Scientist: The target is a DUF2750 domain-containing protein from Ferrimonas: MSDNPIQPEIRAFIDAVTESGQIWALSAGDDWVVVDSAEFEETDALPLFSSEAGAKAICQDEWAEYVPTAIPVAEFFDSWLESLSEDQVVVGIDWDPSLEGVEIDPFELAKLMADKEV

The starting nanobody, numbered sequentially, is: EVQLVESGGGVVQPGGSLRLSCAASGFTLSHYSMYWYRQAAGIERELIASIARGGGTDYVDSVKGRFTISRDNSENTMYLQMNSLRAEDTGLYYCAKRRLGFLDLGSRELRRSPVWGQGTLVTVSS

This is the structural model for those sequences.
Amino acid sequence: MSDNPIQPEIRAFIDAVTESGQIWALSAGDDWVVVDSAEFEETDALPLFSSEAGAKAICQDEWAEYVPTAIPVAEFFDSWLESLSEDQVVVGIDWDPSLEGVEIDPFELAKLMADKEV
Amino acid sequence: EVQLVESGGGVVQPGGSLRLSCAASGFTLSHYSMYWYRQAAGIERELIASIARGGGTDYVDSVKGRFTISRDNSENTMYLQMNSLRAEDTGLYYCAKRRLGFLDLGSRELRRSPVWGQGTLVTVSS
């Protein structure tokens, strides 16, 4: 629900990436790994992580070939949001290896991150 | 390596039942959307049932109410329970896993391709 307080998982993510200046995702060569959204039909989800360790924890078994890769927060704002929205891709927030966790619209995440500055 | 192995096909009379299995190895089945397809002679392979990684199921109209897709995560296996079988259900049945997507921000393309099993034959005849 759009009126709820920021979920704790999202708040923890925002705090960490704001401090480090980096967001982690999983790369496959020049591409970025996405999965089916668990919450939304006909929607893909891009897993994002607040740390390299969290991203690396996912890279087991069939995911072992994918590479935790840092993205500057400024690049996420400047280059990623429009492309994710156009492709109907939501973002997953610090999922554990079971691939369960919070999903959020990338523009909503960006808005929350901008508000953190205060 | 990722593998899907279908089993449980056979010959059955109209009105009968079969349960197909799709044993998965090399990946955790519940992390992916999974699919059953069928292929009758001279026809392209068609999607008949799906189970989303979140657990939701969907079916084409011709099998709704007769077929049930399910999975057992402890056995890493997906099933298709087929009841009230008809002659037109005859065909080769495949399970499929949707690959992870690969997003290319430079070209704004999202690529996906399925991984297939070998198929199991279902024949409905008197």

Colleague: Every structure and binding effect here is predicted, not measured.

Scientist: The first trial swaps H31F in the binder's CDR1 and R108W in CDR3. The starting design has no reliable pose, so its contacts are unknown. Is binding impaired?

Colleague: Not at all; predicted binding is greatly enhanced, and this becomes the parent. F31 rests against target W63, S98 and L99, and W108 against target W80 and S83. Aromatic packing may anchor both loops, though neither swap can be credited alone.

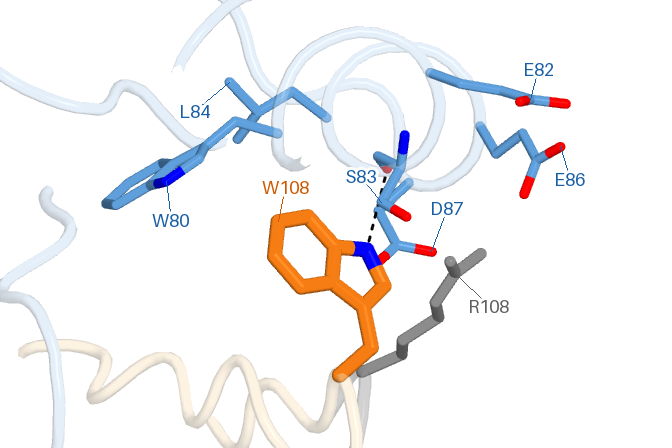
R108W near target W80 and S83, with the old side chain gray, the new one orange and target residues blue. Dashes in these pictures mark polar contacts in a single prediction; the text counts only contacts that most of the models share.

Scientist: Next come R53L and G101L. In CDR2, R53 salt-bridges target E103 and hydrogen-bonds the backbone of target D36 and L99. In CDR3, G101 pairs backbones with target V34. Stronger or weaker than the parent?

Colleague: Much weaker in the prediction, so the parent stays. No dependable pose remains. Losing arginine's polar bonds or crowding the glycine site could be responsible.

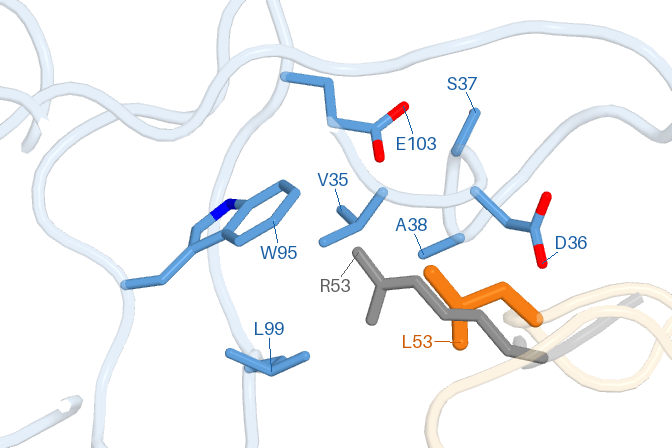
R53L laid onto the parent's pose, near target D36, L99 and E103.

Scientist: Binder S33 touches and hydrogen-bonds target D36. Does S33N make the association less stable?

Colleague: No, the modelled association becomes more stable, and the swap is kept. N33 holds the same contacts, so they don't explain the gain. Elsewhere, binder R111 gains a salt bridge to target D31, while binder G54 loses its backbone bond to target A38.

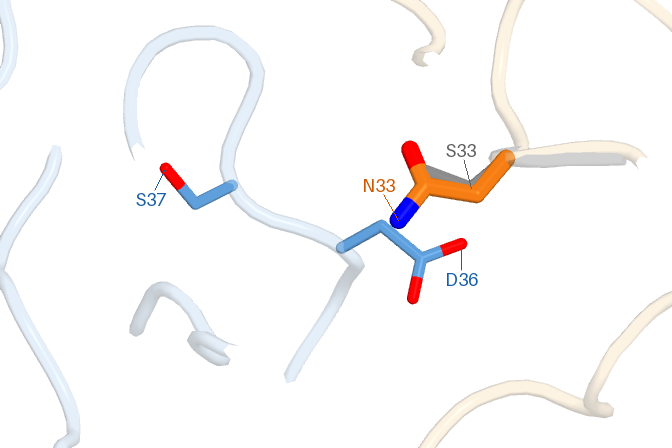
S33N beside target D36 and S37.

Scientist: In CDR1, F27 grazes target E62 and T28 hydrogen-bonds it. What's the likely effect of F27R with T28Y?

Colleague: A large predicted loss, so both are dropped. R27 finds no lasting partner, Y28 trades the bonds to target E62 for one to D61, and binder L100 leaves target V35. Removing phenylalanine may also unsettle the loop.

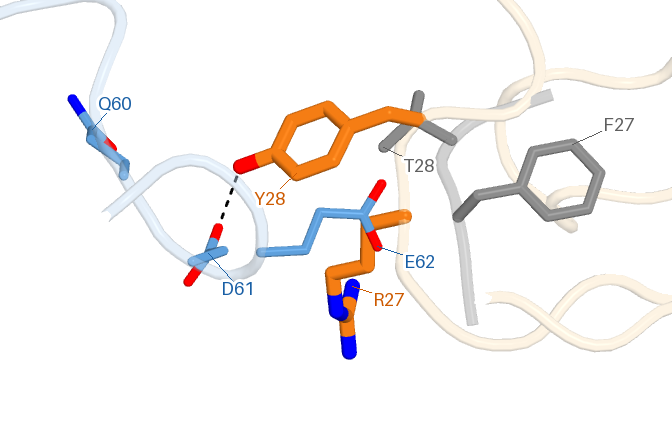
F27R and T28Y near target D61 and E62.

Scientist: In CDR3, L100 sits against target V35, W63 and Y66, and W108 against target W80 and S83. Are L100T and W108N tolerated without loss of affinity?

Colleague: Yes, and computed affinity even improves, giving a new parent. T100 keeps only target Y66. N108 touches target S83 and hydrogen-bonds E86, while binder L110 reaches target D87. A small amide may suit this polar stretch of helix, but the swaps aren't separated.

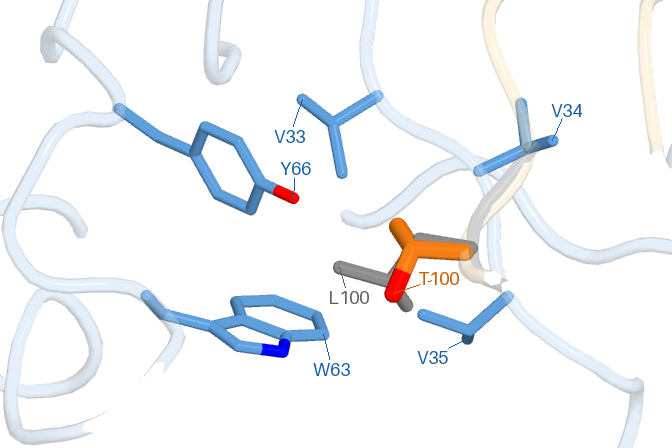
L100T near target V35, W63 and Y66.

Scientist: Binder Y32 only brushes target D36 and W63, and P114 in CDR3 has no consistent contact. Is binding impaired by Y32H with P114I?

Colleague: No, it's predicted to be enhanced, and both carry forward. H32 hydrogen-bonds target E62 and, along with binder F31, packs against target W63. The smaller polar ring may fit better. I114 still has no regular partner, though it could act indirectly.

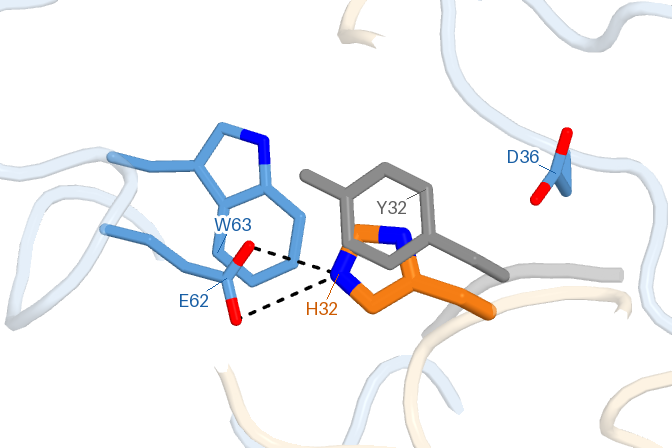
Y32H near target D36, E62 and W63.

Scientist: S50 in CDR2 touches target E41, and binder G101 bonds to target V34. Is the S50N, G101L variant stronger or weaker?

Colleague: Far weaker, as modelled, and it is discarded. N50 loses its contact, and L101 gives up the backbone bond, merely skimming target W32. Leucine may obstruct the close approach that strand pairing needs.

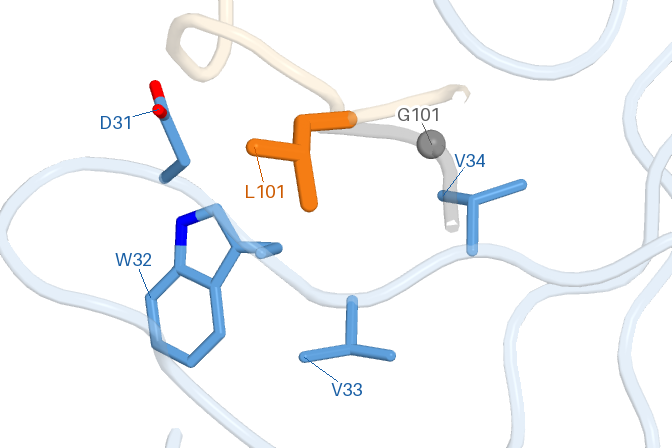
G101L beside target W32, V33 and V34.

Scientist: Does G101M alone, at that same backbone pairing with target V34, destabilize the association?

Colleague: Yes, computed stability falls sharply, so glycine stays. M101 keeps the bond and adds packing with target V34, V35 and D44. However, binder R112 loses its contact with target V35 and its salt bridge to D36. A bulky side chain here probably displaces its neighbours.

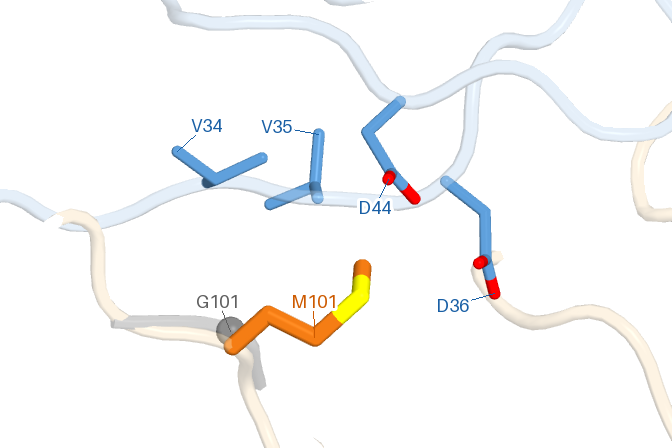
G101M among target V34, V35, D36 and D44.

Scientist: In CDR3, D104 lies near the like-charged target D31, and L105 touches target W32 and W80. What's the likely effect of D104N with L105I?

Colleague: No real change is predicted, and the parent stands. N104 hydrogen-bonds target D31, and I105 meets target S79 and W80. Relief of repulsion may be offset by packing lost at binder R53 and R112.

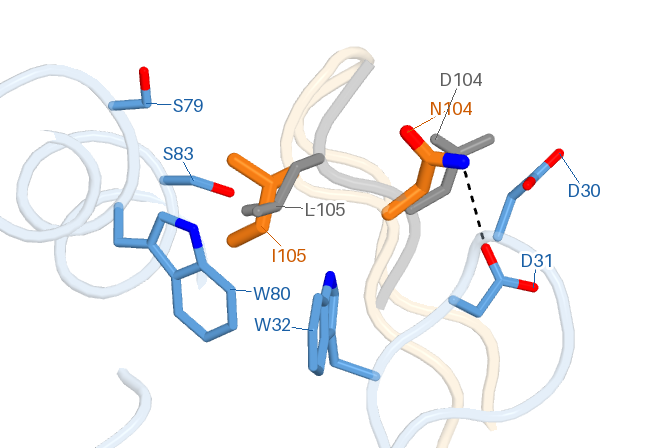
D104N and L105I near target D31, W32, S79 and W80.

Scientist: Besides its backbone bonds, binder R53 lies against target S37, A38, W95 and L99, while binder G101 pairs with target V34. Are R53L and G101Y tolerated?

Colleague: No, predicted affinity drops steeply, and neither is kept. There is no trustworthy pose to interpret, though the methionine result suggests tyrosine is too bulky.

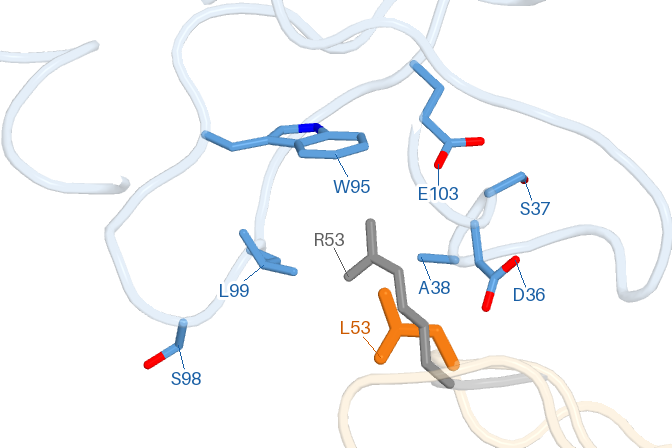
R53L overlaid on the parent's pose, near target S37, A38 and W95.

Scientist: Binder T28 has a backbone hydrogen bond to target E62, as binder G101 does to target V34. Is binding impaired by T28R with G101Y?

Colleague: Yes, severely in the prediction, so the parent remains. R28 salt-bridges target D61 and E62, but Y101 loses the strand bond, the pose shifts, and binder H32 loses its bond to target E62. The added charge pairs apparently cannot compensate for replacing glycine.

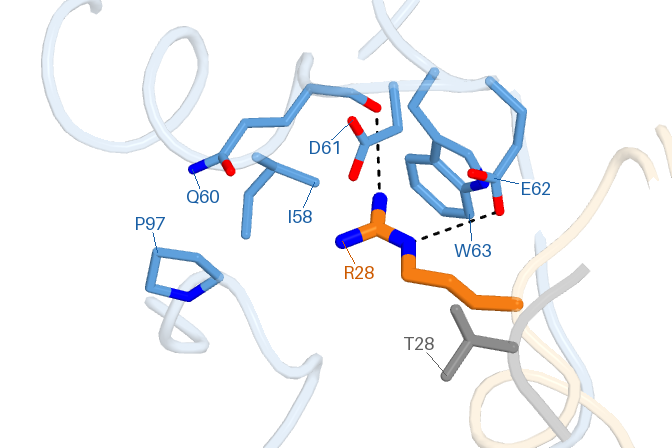
T28R near target Q60, D61 and E62.

Scientist: T57 in CDR2 hardly reaches target E41, and L103 in CDR3 pairs backbones with target W32. Do T57N and L103W make a stronger binder or a weaker one?

Colleague: Neither; it's expected to bind equivalently, and isn't adopted. N57 stays marginal. W103 keeps the pairing and nestles among target W32, L46, W80, S83 and L84. Binder L105 and L110 lose target W32 and D87 respectively, perhaps cancelling the benefit.

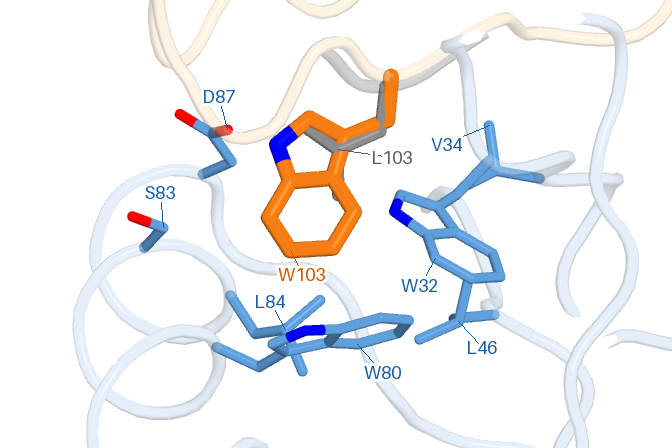
L103W among target W32, L46, W80 and L84.

Scientist: Binder Y35 touches target E41 and bonds to its backbone, while binder N108 hydrogen-bonds target S83 and E86. Do Y35K and N108W make the association less stable?

Colleague: Yes, the modelled association is less stable, so both are rejected. K35 salt-bridges target E42, and W108 covers target S79, W80 and S83. These seem poor substitutes for the lost hydrogen bonds, though either swap could be responsible.

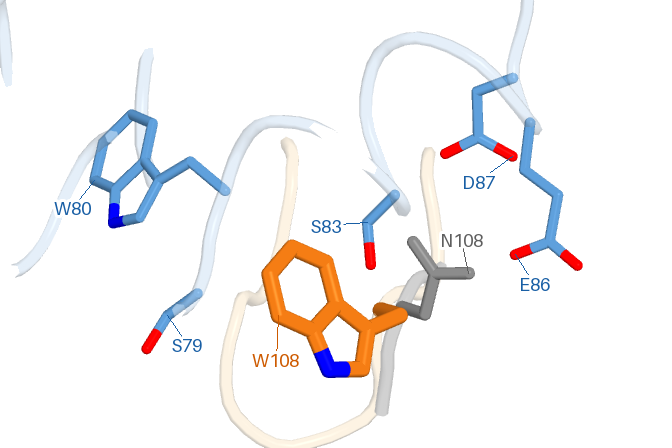
N108W near target W80, S83 and E86.

Scientist: Binder R53 bonds to the backbone of target D36 and L99, and binder L110 contacts target V34, D44 and D87. What's the likely effect of R53E with L110I?

Colleague: A large loss in predicted binding, leaving the parent unchanged. No convincing pose emerges. Glutamate cannot donate arginine's hydrogen bonds and is probably repelled by this acidic surface, although L110I may contribute.

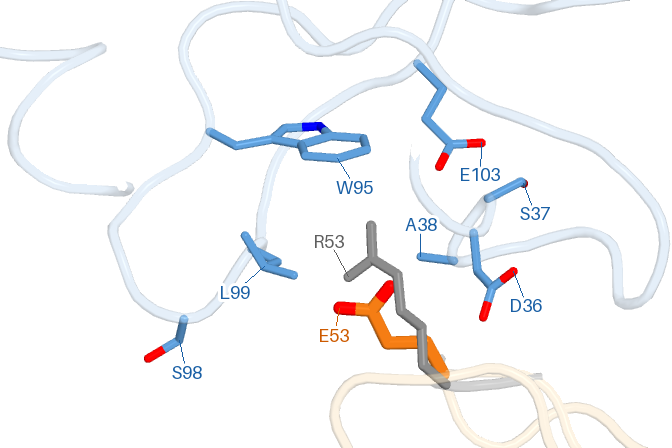
R53E placed on the parent's pose, near target D36, L99 and E103.

Scientist: Binder A52 touches target E41, and its neighbour R53 lies between target D36 and L99. Are A52I and R53W tolerated without loss of affinity?

Colleague: No, computed affinity falls, and they are set aside. I52 contacts target A38, E39 and E41. W53 rests on target W95 and bonds to the backbone of D36 and S37, but no longer L99. Binder F31 also leaves target S98 and L99, so a looser hold on that loop may matter.

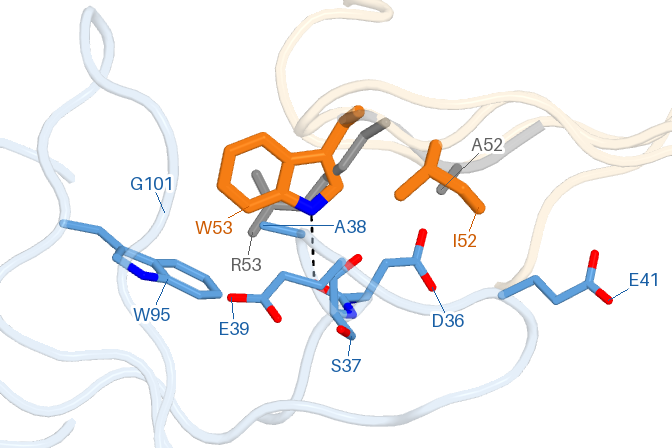
A52I and R53W near target D36, A38, E41 and W95.

Scientist: Which design is best overall?

Colleague: The one carrying H31F, Y32H, S33N, L100T, R108N (by way of tryptophan) and P114I. It has a confidently modelled interface and is predicted to bind far better than the start: EVQLVESGGGVVQPGGSLRLSCAASGFTLSFHNMYWYRQAAGIERELIASIARGGGTDYVDSVKGRFTISRDNSENTMYLQMNSLRAEDTGLYYCAKRRTGFLDLGSNELRRSIVWGQGTLVTVSS

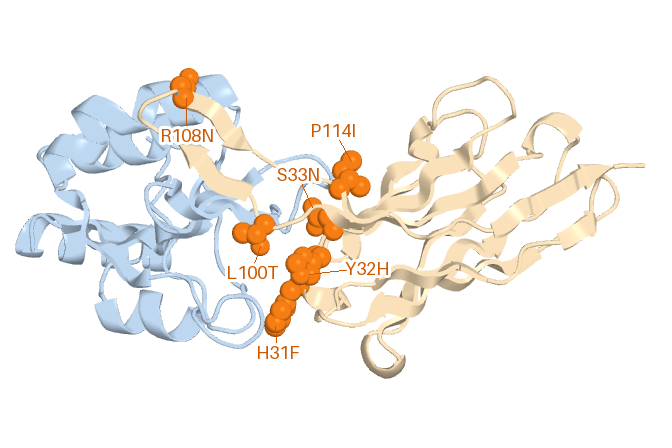
The final complex, with the target pale blue, the binder pale orange and side chains that differ from the start as orange spheres.

Scientist: What does this target want from a binder?

Colleague: The predictions favor a CDR3 that pairs backbones with target V34 and W32 through binder positions 101 and 103, with glycine at 101 and room for leucine or tryptophan at 103. Around it, binder R98, R111 and R112 meet the acidic target residues D31, D36 and D44, while R53 in CDR2 bridges the backbone of target D36 and L99.

They also favor binder F31 and H32 against target W63, and hydrogen-bonding residues elsewhere: T28 and H32 for target E62, N33 and Y35 for the target's D36 to E41 stretch, and N108 for target S83 and E86. Most of these preferences rest on paired swaps; only positions 33 and 101 are changed alone.

The predictions argue against bulk at binder position 101 and, less directly, against replacing R53. Extra packing or salt bridges seem to bring no benefit when they displace existing contacts.